The target is the SgrAlc control protein, a modular protein from Betaproteobacteria, or possibly one domain of it: MSPRPVVLPPAVADALTRRFGRAVREVREARGWSQEVLAERAELNRSYLGEVERGGAMPSLATVAKLAFALDLPTSHLLARCEAGSALLADPGRAAGWPASEQASA

The starting design is a minibinder of 67 residues: SKLSKKEIKAQELFNKFKYELGVSDEQAAFLVFLIMQADGPDYDEGYQILKEMFKNDPEFRKKFFKQ

Structure prediction before any mutation:
């Protein structure tokens, strides 16, 4: 699999990816739309949108903006839904090792 | 060991979000993660886009800074 950017601990990156996908799915379902409808409105491949919703891929900022526009939301509101409760992002490695100025280097 | 150029930039952006916008560690990590998806604008441009969202969207600031 192509590596994602390595700026975050993998567990944190995975949790954020799942939360974004959940936020997109929840908004889409609240509107009563199928994945096909949202994908068409966002000019995305339907299979890719499914992967995003399942937390299998995190889209670029540009694609996030396309999804927000298609959902009739400001991009900021879509992103804010990813911040539901700190308990959802209480993964063990989240803050402990990132981005420590000095870690067990060497 | 050594941090890559990308990891160094991520730490710089993380600190900018924390210092300039006052977001939590979790929020800063998320915003950096979004910028650093490889298909977007360059890292500094991504930062400016998100900073403008914070300045120009009071609802985003309010919701994003939830306690």
């Amino acid at each position: 699999m192509s590596p994602r950017p390595v700026v975050l601990p993998p567990a944190v990156a995975d949790a954020l990816t799942r939360r974004f996908g959940r936020a997109v799915r929840e908004v889409r379902e609240a509107r009563g739309w199928s994945q096909e409808v949202l994908a068409e409105r966002a000019e995305l491949n339907r299979s890719y949108l499914g992967e995003v919703e399942r937390g299998g891929a995190m889209p670029s900022l540009a694609t996030v903006a396309k999804l927000a526009f298609a959902l009739d939301l400001p991009t900021s509101h879509l992103l804010a839904r990813c911040e539901a409760g700190s308990a959802l992002l209480a993964d063990p490695g989240r803050a402990a090792g990132w981005p420590a100025s000095e870690q067990a280097s060497a | 060991s050594k941090l890559s150029k990308k990891e160094i930039k991520a730490q710089e952006l993380f600190n900018k979000f924390k210092y300039e916008l006052g977001v939590s560690d979790e929020q800063a990590a998320f915003l950096v993660f979004l910028i650093m998806q490889a298909d977007g604008p360059d890292y500094d441009e991504g930062y400016q886009i998100l900073k403008e969202m914070f300045k120009n969207d009071p609802e985003f600031r309010k919701k994003f800074f939830k306690q």

The site of interest includes the target's N-terminal loop, helical stretches around L16, L61 and S76 to L88, and its C-terminal tail. All structures and binding outcomes here are computed predictions, and none comes from an experiment. Each mutant is built on the best design so far and compared with it. At first that is the starting design, which the prediction cannot place reliably on the target.

Is the mutant with I to D at position 49 and E to R at position 59 a stronger binder than the starting design? No, it is predicted to be weaker. The swaps put an acid in place of a hydrophobic residue in the binder's third helix and reverse a charge in its fourth. Neither design has a dependable pose, so contacts cannot explain the drop.

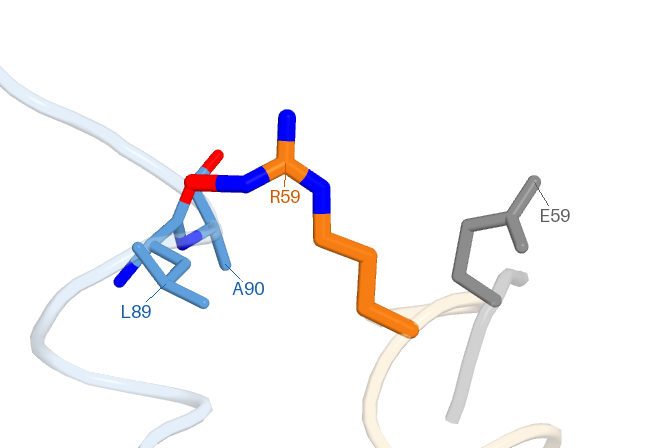
E to R at position 59 is overlaid near target L89 and A90, with the old side chain gray, the new one orange and target residues blue, as in all the close-ups. Here and below, any dashes link polar atoms that lie close in one sampled model; the description keeps to bonds found in a majority of the models.

Should we worry that E to Q at position 45 might wreck binding? No, it seems to leave predicted binding about where it was. The swap removes a negative charge from the third helix, and the binder's placement stays uncertain. The starting design is kept.

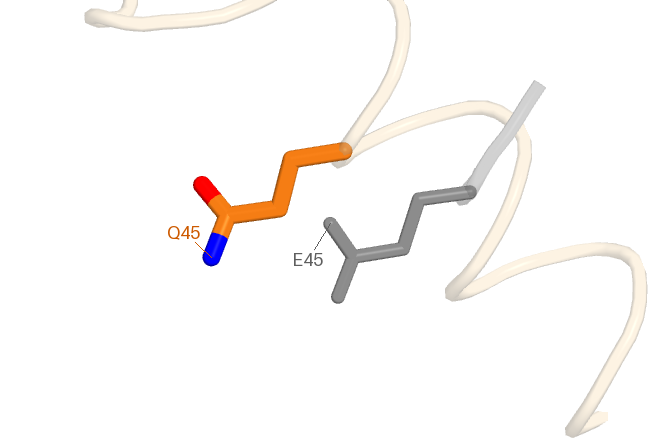
E to Q at position 45 is shown, with no target residue near enough to draw.

Would F to L at position 30, with G to D at position 46, compromise the hold on the target? Unlikely; the predicted hold tightens greatly. A definite pose appears, with L30 in the second helix against target L8, A84 and L88, and D46 in the third against target L61. Leucine may fit this hydrophobic patch better than a rigid ring, and replacing glycine may steady the helix, but the credit cannot be divided. This mutant becomes the best design so far, and both swaps carry forward.

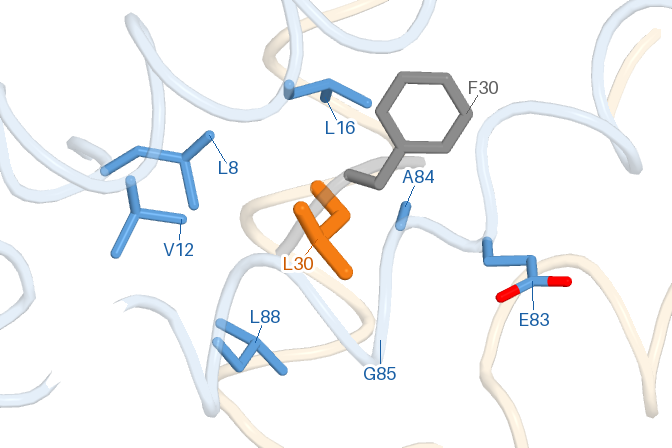
F to L at position 30 is shown among target L8, V12, L16, A84 and L88.

Could you tell me whether F to N at position 60 improves affinity? No, predicted affinity drops sharply. F60, in the binder's fourth helix, rests on target S76 and L79, whereas the mutant has no reliable pose. A small polar amide probably cannot replace the ring's nonpolar surface.

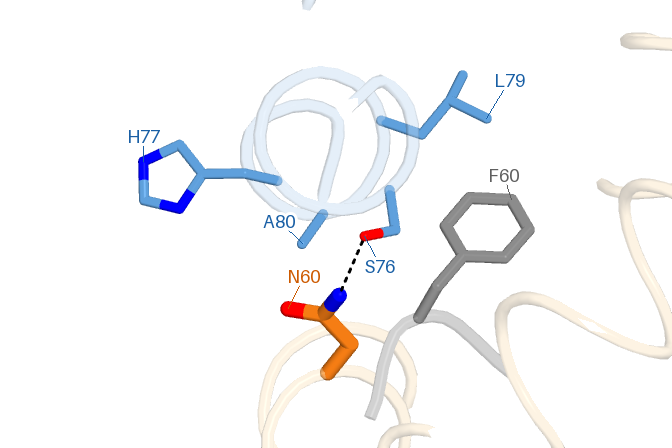
F to N at position 60 is shown near target S76, H77, L79 and A80.

Is F to V at position 64 tolerated without loss of affinity? No, a great deal of predicted affinity is lost. F64, also in the fourth helix, covers target L79, A80 and A84 and makes backbone hydrogen bonds with A84 and G85. Valine loses both kinds of contact with A84, and binder M53 comes off target L79. Being hydrophobic appears insufficient here without the ring's reach.

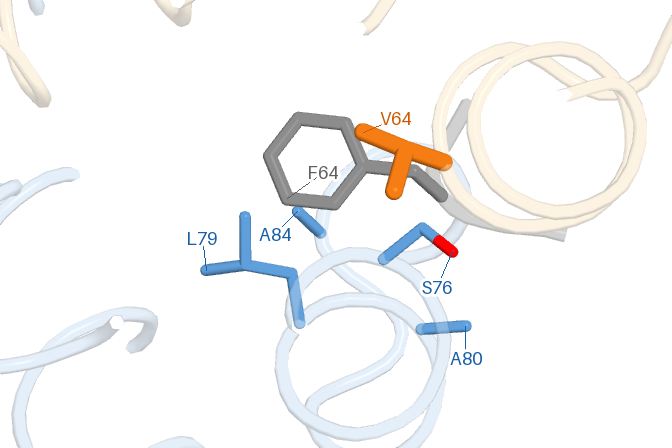
F to V at position 64 is shown beside target L79, A80 and A84.

What's the verdict on D to N at position 46? Unfavourable, with weaker predicted binding. Asparagine still touches target L61 and adds a hydrogen bond to the backbone of target A62, while binder D39 gains hydrogen bonds to target Y48 and S60. These gains do not explain the decline, though the lost negative charge may matter.

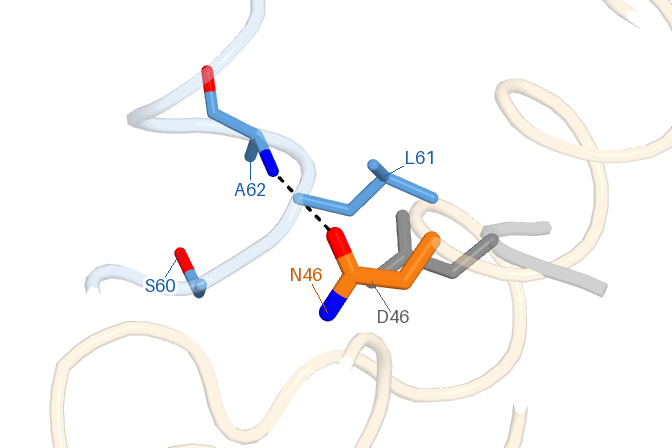
D to N at position 46 is shown near target S60, L61 and A62.

Is the mutant with Q to N at position 37 and K to R at position 66 a stronger binder than the best design so far? No, it is modelled as weaker. In the second helix, Q37 touches target M58 and P59, but the shorter asparagine reaches only M58. In the binder's tail, K66 forms a salt bridge with target E83, while arginine lies against target S86 instead. Binder V32 gains target V6, and binder L34 loses target L79. Either swap could be responsible.

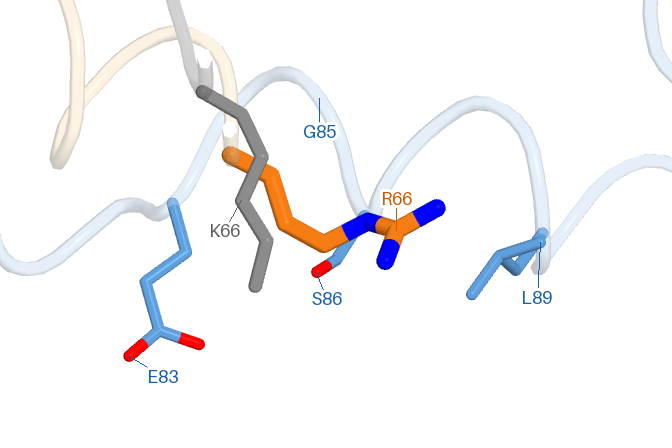
K to R at position 66 is shown near target E83, G85 and S86.

Should we worry about L to M at position 30 together with D to W at position 57? Yes, binding is predicted to worsen severely. L30 sits against target L8, A84 and L88, and the loop residue D57 hydrogen-bonds to target S76. The mutant has no trustworthy pose. A bulky tryptophan in place of a small polar contact is a plausible cause, but the methionine may contribute too.

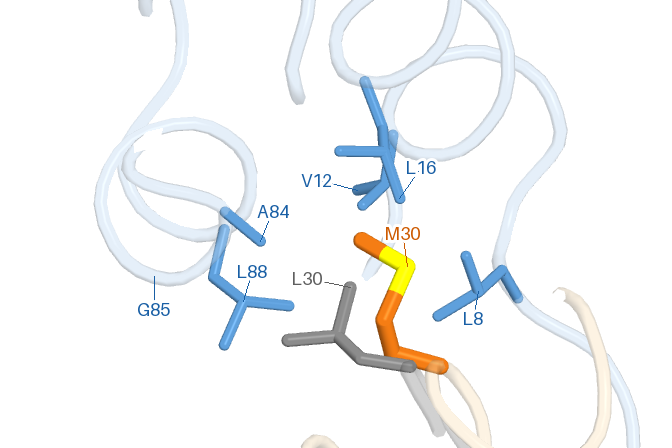
An overlay shows L to M at position 30 among target L8, L16, A84 and L88.

Would F to Y at position 60 compromise the hold? Yes, the predicted hold is badly weakened. Adding just a hydroxyl to the ring that lies on target S76 and L79 leaves the binder without a clear placement. The position may lack room for that group, or a partner to hydrogen-bond with it.

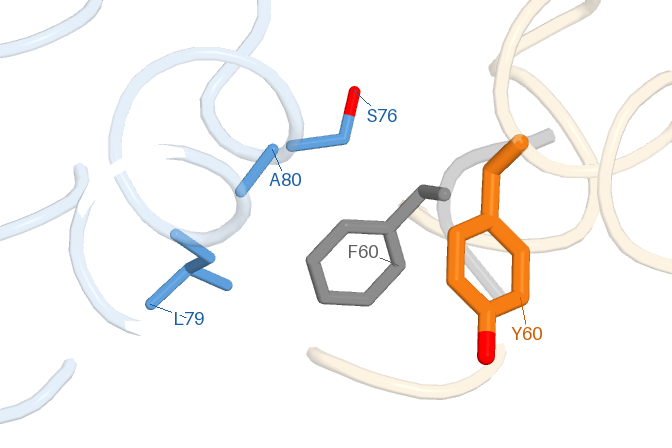
F to Y at position 60 is shown beside target S76, L79 and A80.

Does A to W at position 10, with D to T at position 57, improve affinity? No, computed affinity falls. In the first helix, A10 only grazes target V6, whereas tryptophan hydrogen-bonds to that residue's backbone and contacts target V7. Threonine stays against target S76 but lacks aspartate's hydrogen bond. Binder Q11 also loses target V6, and binder Q37 loses target P59. The losses may outweigh the gains, though neither swap is tested alone.

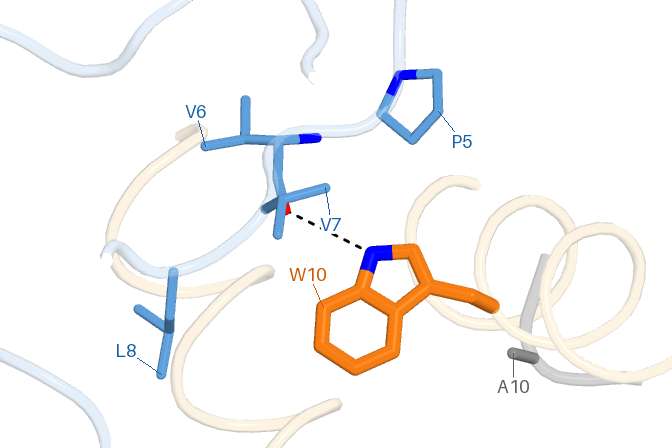
A to W at position 10 is shown beside target P5, V6, V7 and L8.

Is K to I at position 66 tolerated? Yes, with predicted affinity essentially unchanged. The salt bridge to target E83 gives way to packing against target E83, G85 and S86, which suggests the bridge is replaceable. With no clear gain, lysine stays.

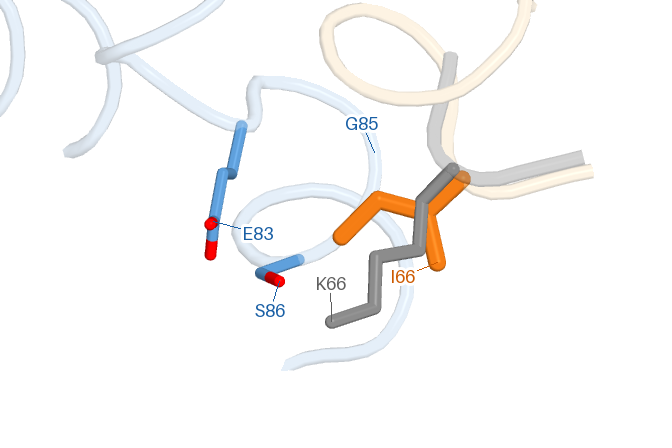
K to I at position 66 is shown next to target E83, G85 and S86.

What's the verdict on A to L at position 38 with F to R at position 60? Very unfavourable, with much weaker predicted binding. The loop residue A38 only brushes target S60, while binder F60 lies on target S76 and L79. No dependable pose survives the swaps. A charge replacing the ring is the likelier culprit, given the other mutants at position 60, but the leucine cannot be cleared.

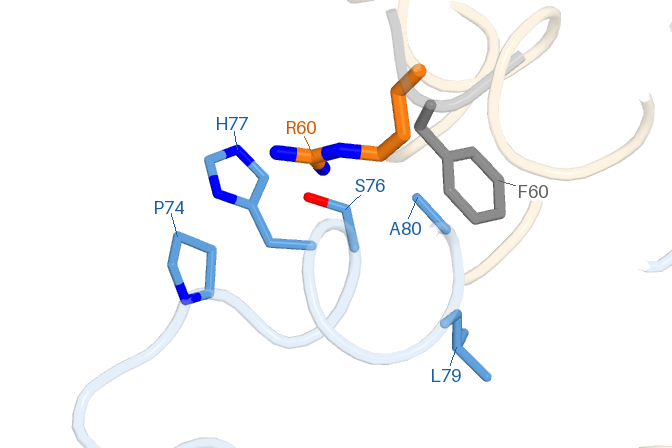
An overlay shows F to R at position 60 near target S76, H77, L79 and A80.

Does K to E at position 66 make a stronger binder than the best design so far? No, the prediction is weaker. Glutamate trades the salt bridge with target E83 for a hydrogen bond to target S86. Since uncharged isoleucine is tolerated, repulsion between the two acids seems a better explanation than the missing bridge alone.

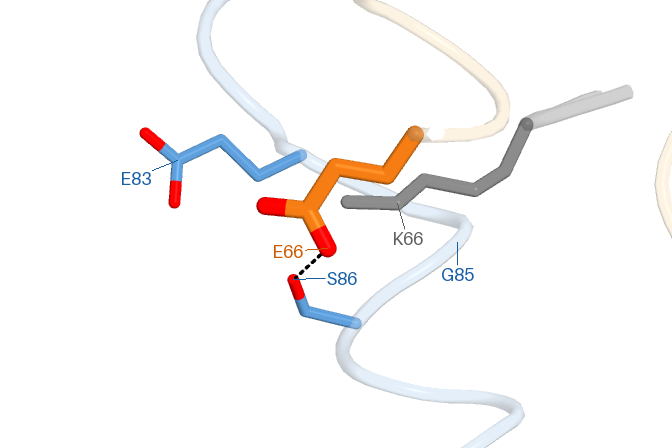
K to E at position 66 is shown near target E83, G85 and S86.

Is Q to S at position 11 a cause for worry? Yes, binding is expected to worsen. Q11, in the first helix, rests on target V6, but serine makes only glancing contact with target P5. Binder Q37 also loses target P59. Serine is probably too short to engage the target's N-terminal loop.

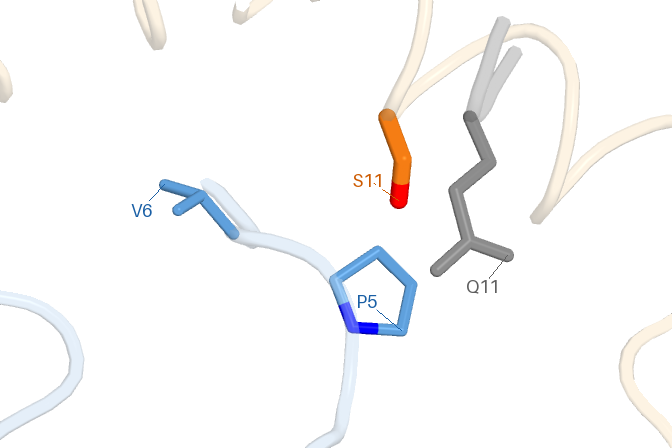
Q to S at position 11 is shown beside target P5 and V6.

Would L to V at position 30 compromise the hold? Unlikely; the predicted hold stays about the same. Valine keeps target L8 and L88 and exchanges A84 for L16, so the patch appears to accept either branched aliphatic side chain. Leucine is retained.

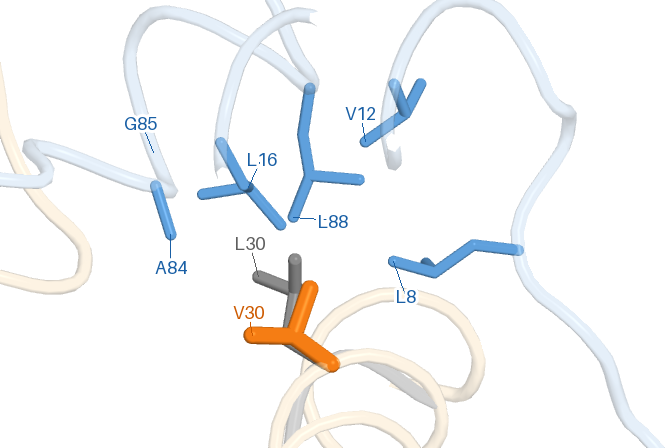
L to V at position 30 is shown among target L8, L16, A84 and L88.

Could you tell me whether L to Y at position 30 improves affinity? No, predicted affinity drops steeply. Tyrosine keeps leucine's partners, adds target V12 and L16, and hydrogen-bonds to the backbone of target A84. Elsewhere, binder Q11 slips from target V6 to P5 and binder Q37 loses target P59, while binder A38 and F64 gain target S60 and L16 respectively. The ring may be wedging the interface out of its preferred fit, despite the added contacts.

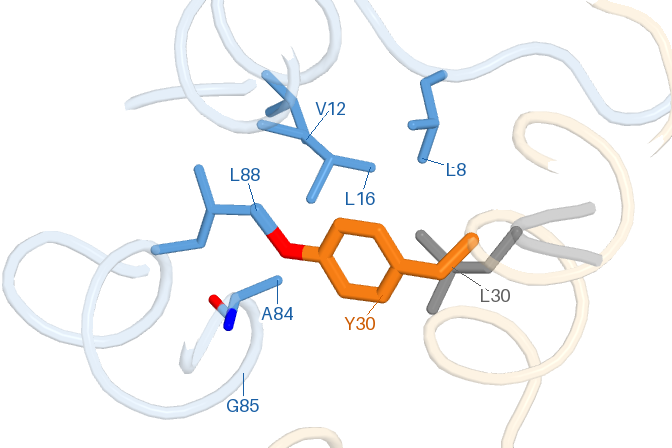
L to Y at position 30 is shown among target L8, V12, L16, A84 and L88.

Is Q to W at position 37 tolerated? Yes, predicted affinity holds roughly steady. Glutamine touches target M58 and P59, whereas tryptophan spreads across target L16, T17, F20, M58 and A84 and hydrogen-bonds to T17. The binder shifts, gaining some other contacts, but its Q11, E26 and L30 lose target V6, L88 and L8 respectively. Gains and losses seem to cancel, and glutamine stays.

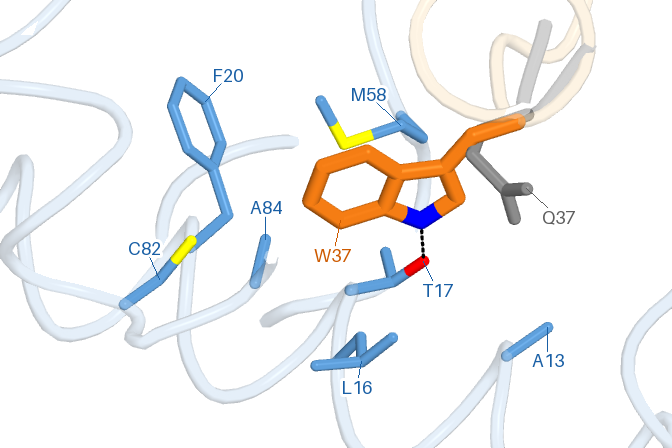
An overlay shows Q to W at position 37 among target L16, T17, F20, M58 and A84.

What's the verdict on F to K at position 65? Strongly unfavourable, with far weaker predicted binding. F65, in the binder's tail, hardly meets target G85, and lysine finds no consistent partner. Yet the pose moves: binder L30 leaves target A84 and L88 for L16, and binder Q37 loses target P59. So faint a direct contact does not explain the loss; the ring may instead support the binder's own fold.

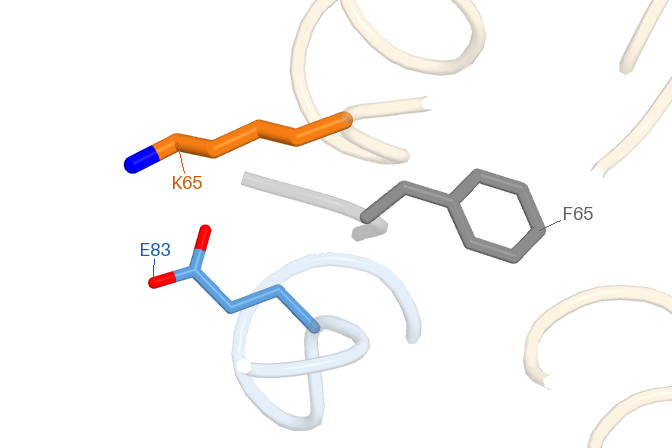
An overlay shows F to K at position 65 near target E83.

Is the mutant with Q to N at position 11 a stronger binder than the best design so far? Yes, it is predicted to be stronger. Where glutamine leans on target V6, asparagine hydrogen-bonds to the backbone of target R4 and V6 and lies against target P5. An extended loop exposes backbone groups, and this amide seems to have the right length to meet them, unlike glutamine or serine. The swap is kept.

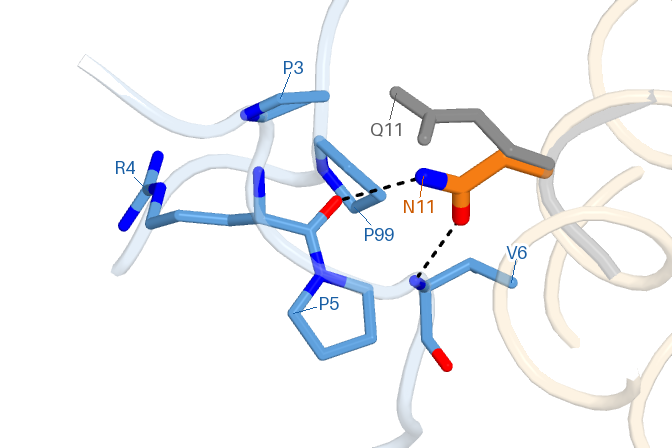
An overlay shows Q to N at position 11 beside target R4, P5 and V6.

This mutant is the best design overall, combining Q to N at position 11, F to L at position 30 and G to D at position 46. It has a confidently modelled interface and is predicted to bind far better than the starting design.

Its sequence is: SKLSKKEIKANELFNKFKYELGVSDEQAALLVFLIMQADGPDYDEDYQILKEMFKNDPEFRKKFFKQ

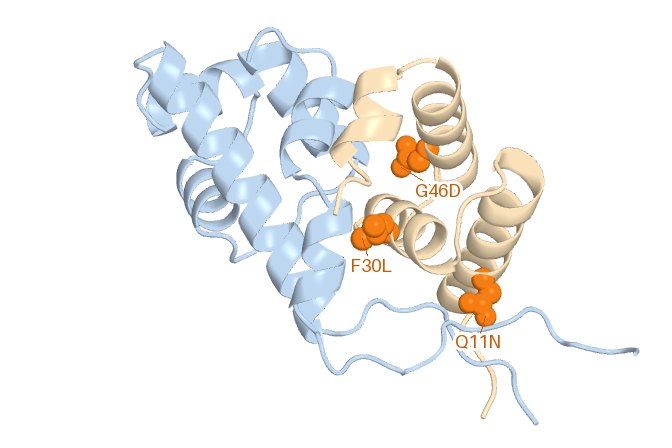
The whole final complex shows the target in pale blue and the binder in pale orange, with side chains that differ from the start as orange spheres.

For this target, the predictions favor a closely fitted hydrophobic centre. Binder positions 60 and 64 do best as phenylalanine, covering target S76, L79, A80 and A84, and position 30 as leucine or valine against target L8 and L88. Binder F33, L34, L50 and M53 extend this surface, while binder F14 meets target W98 and binder E26 pairs with target R94, though none of these is varied. Around the centre, the predictions favor asparagine at 11 for the target's loop backbone and aspartate at 46. Aspartate at 57, bonded to target S76, looks worth keeping, although it is changed only in double mutants. Position 37 accepts glutamine or tryptophan, and position 66 lysine or isoleucine.

The predictions argue against polar side chains at 60, even tyrosine, and against valine at 64, tyrosine at 30, serine at 11, lysine at 65 and an acid at 66. Extra contacts alone do not reliably improve predicted binding, so judge each swap by how the whole interface responds.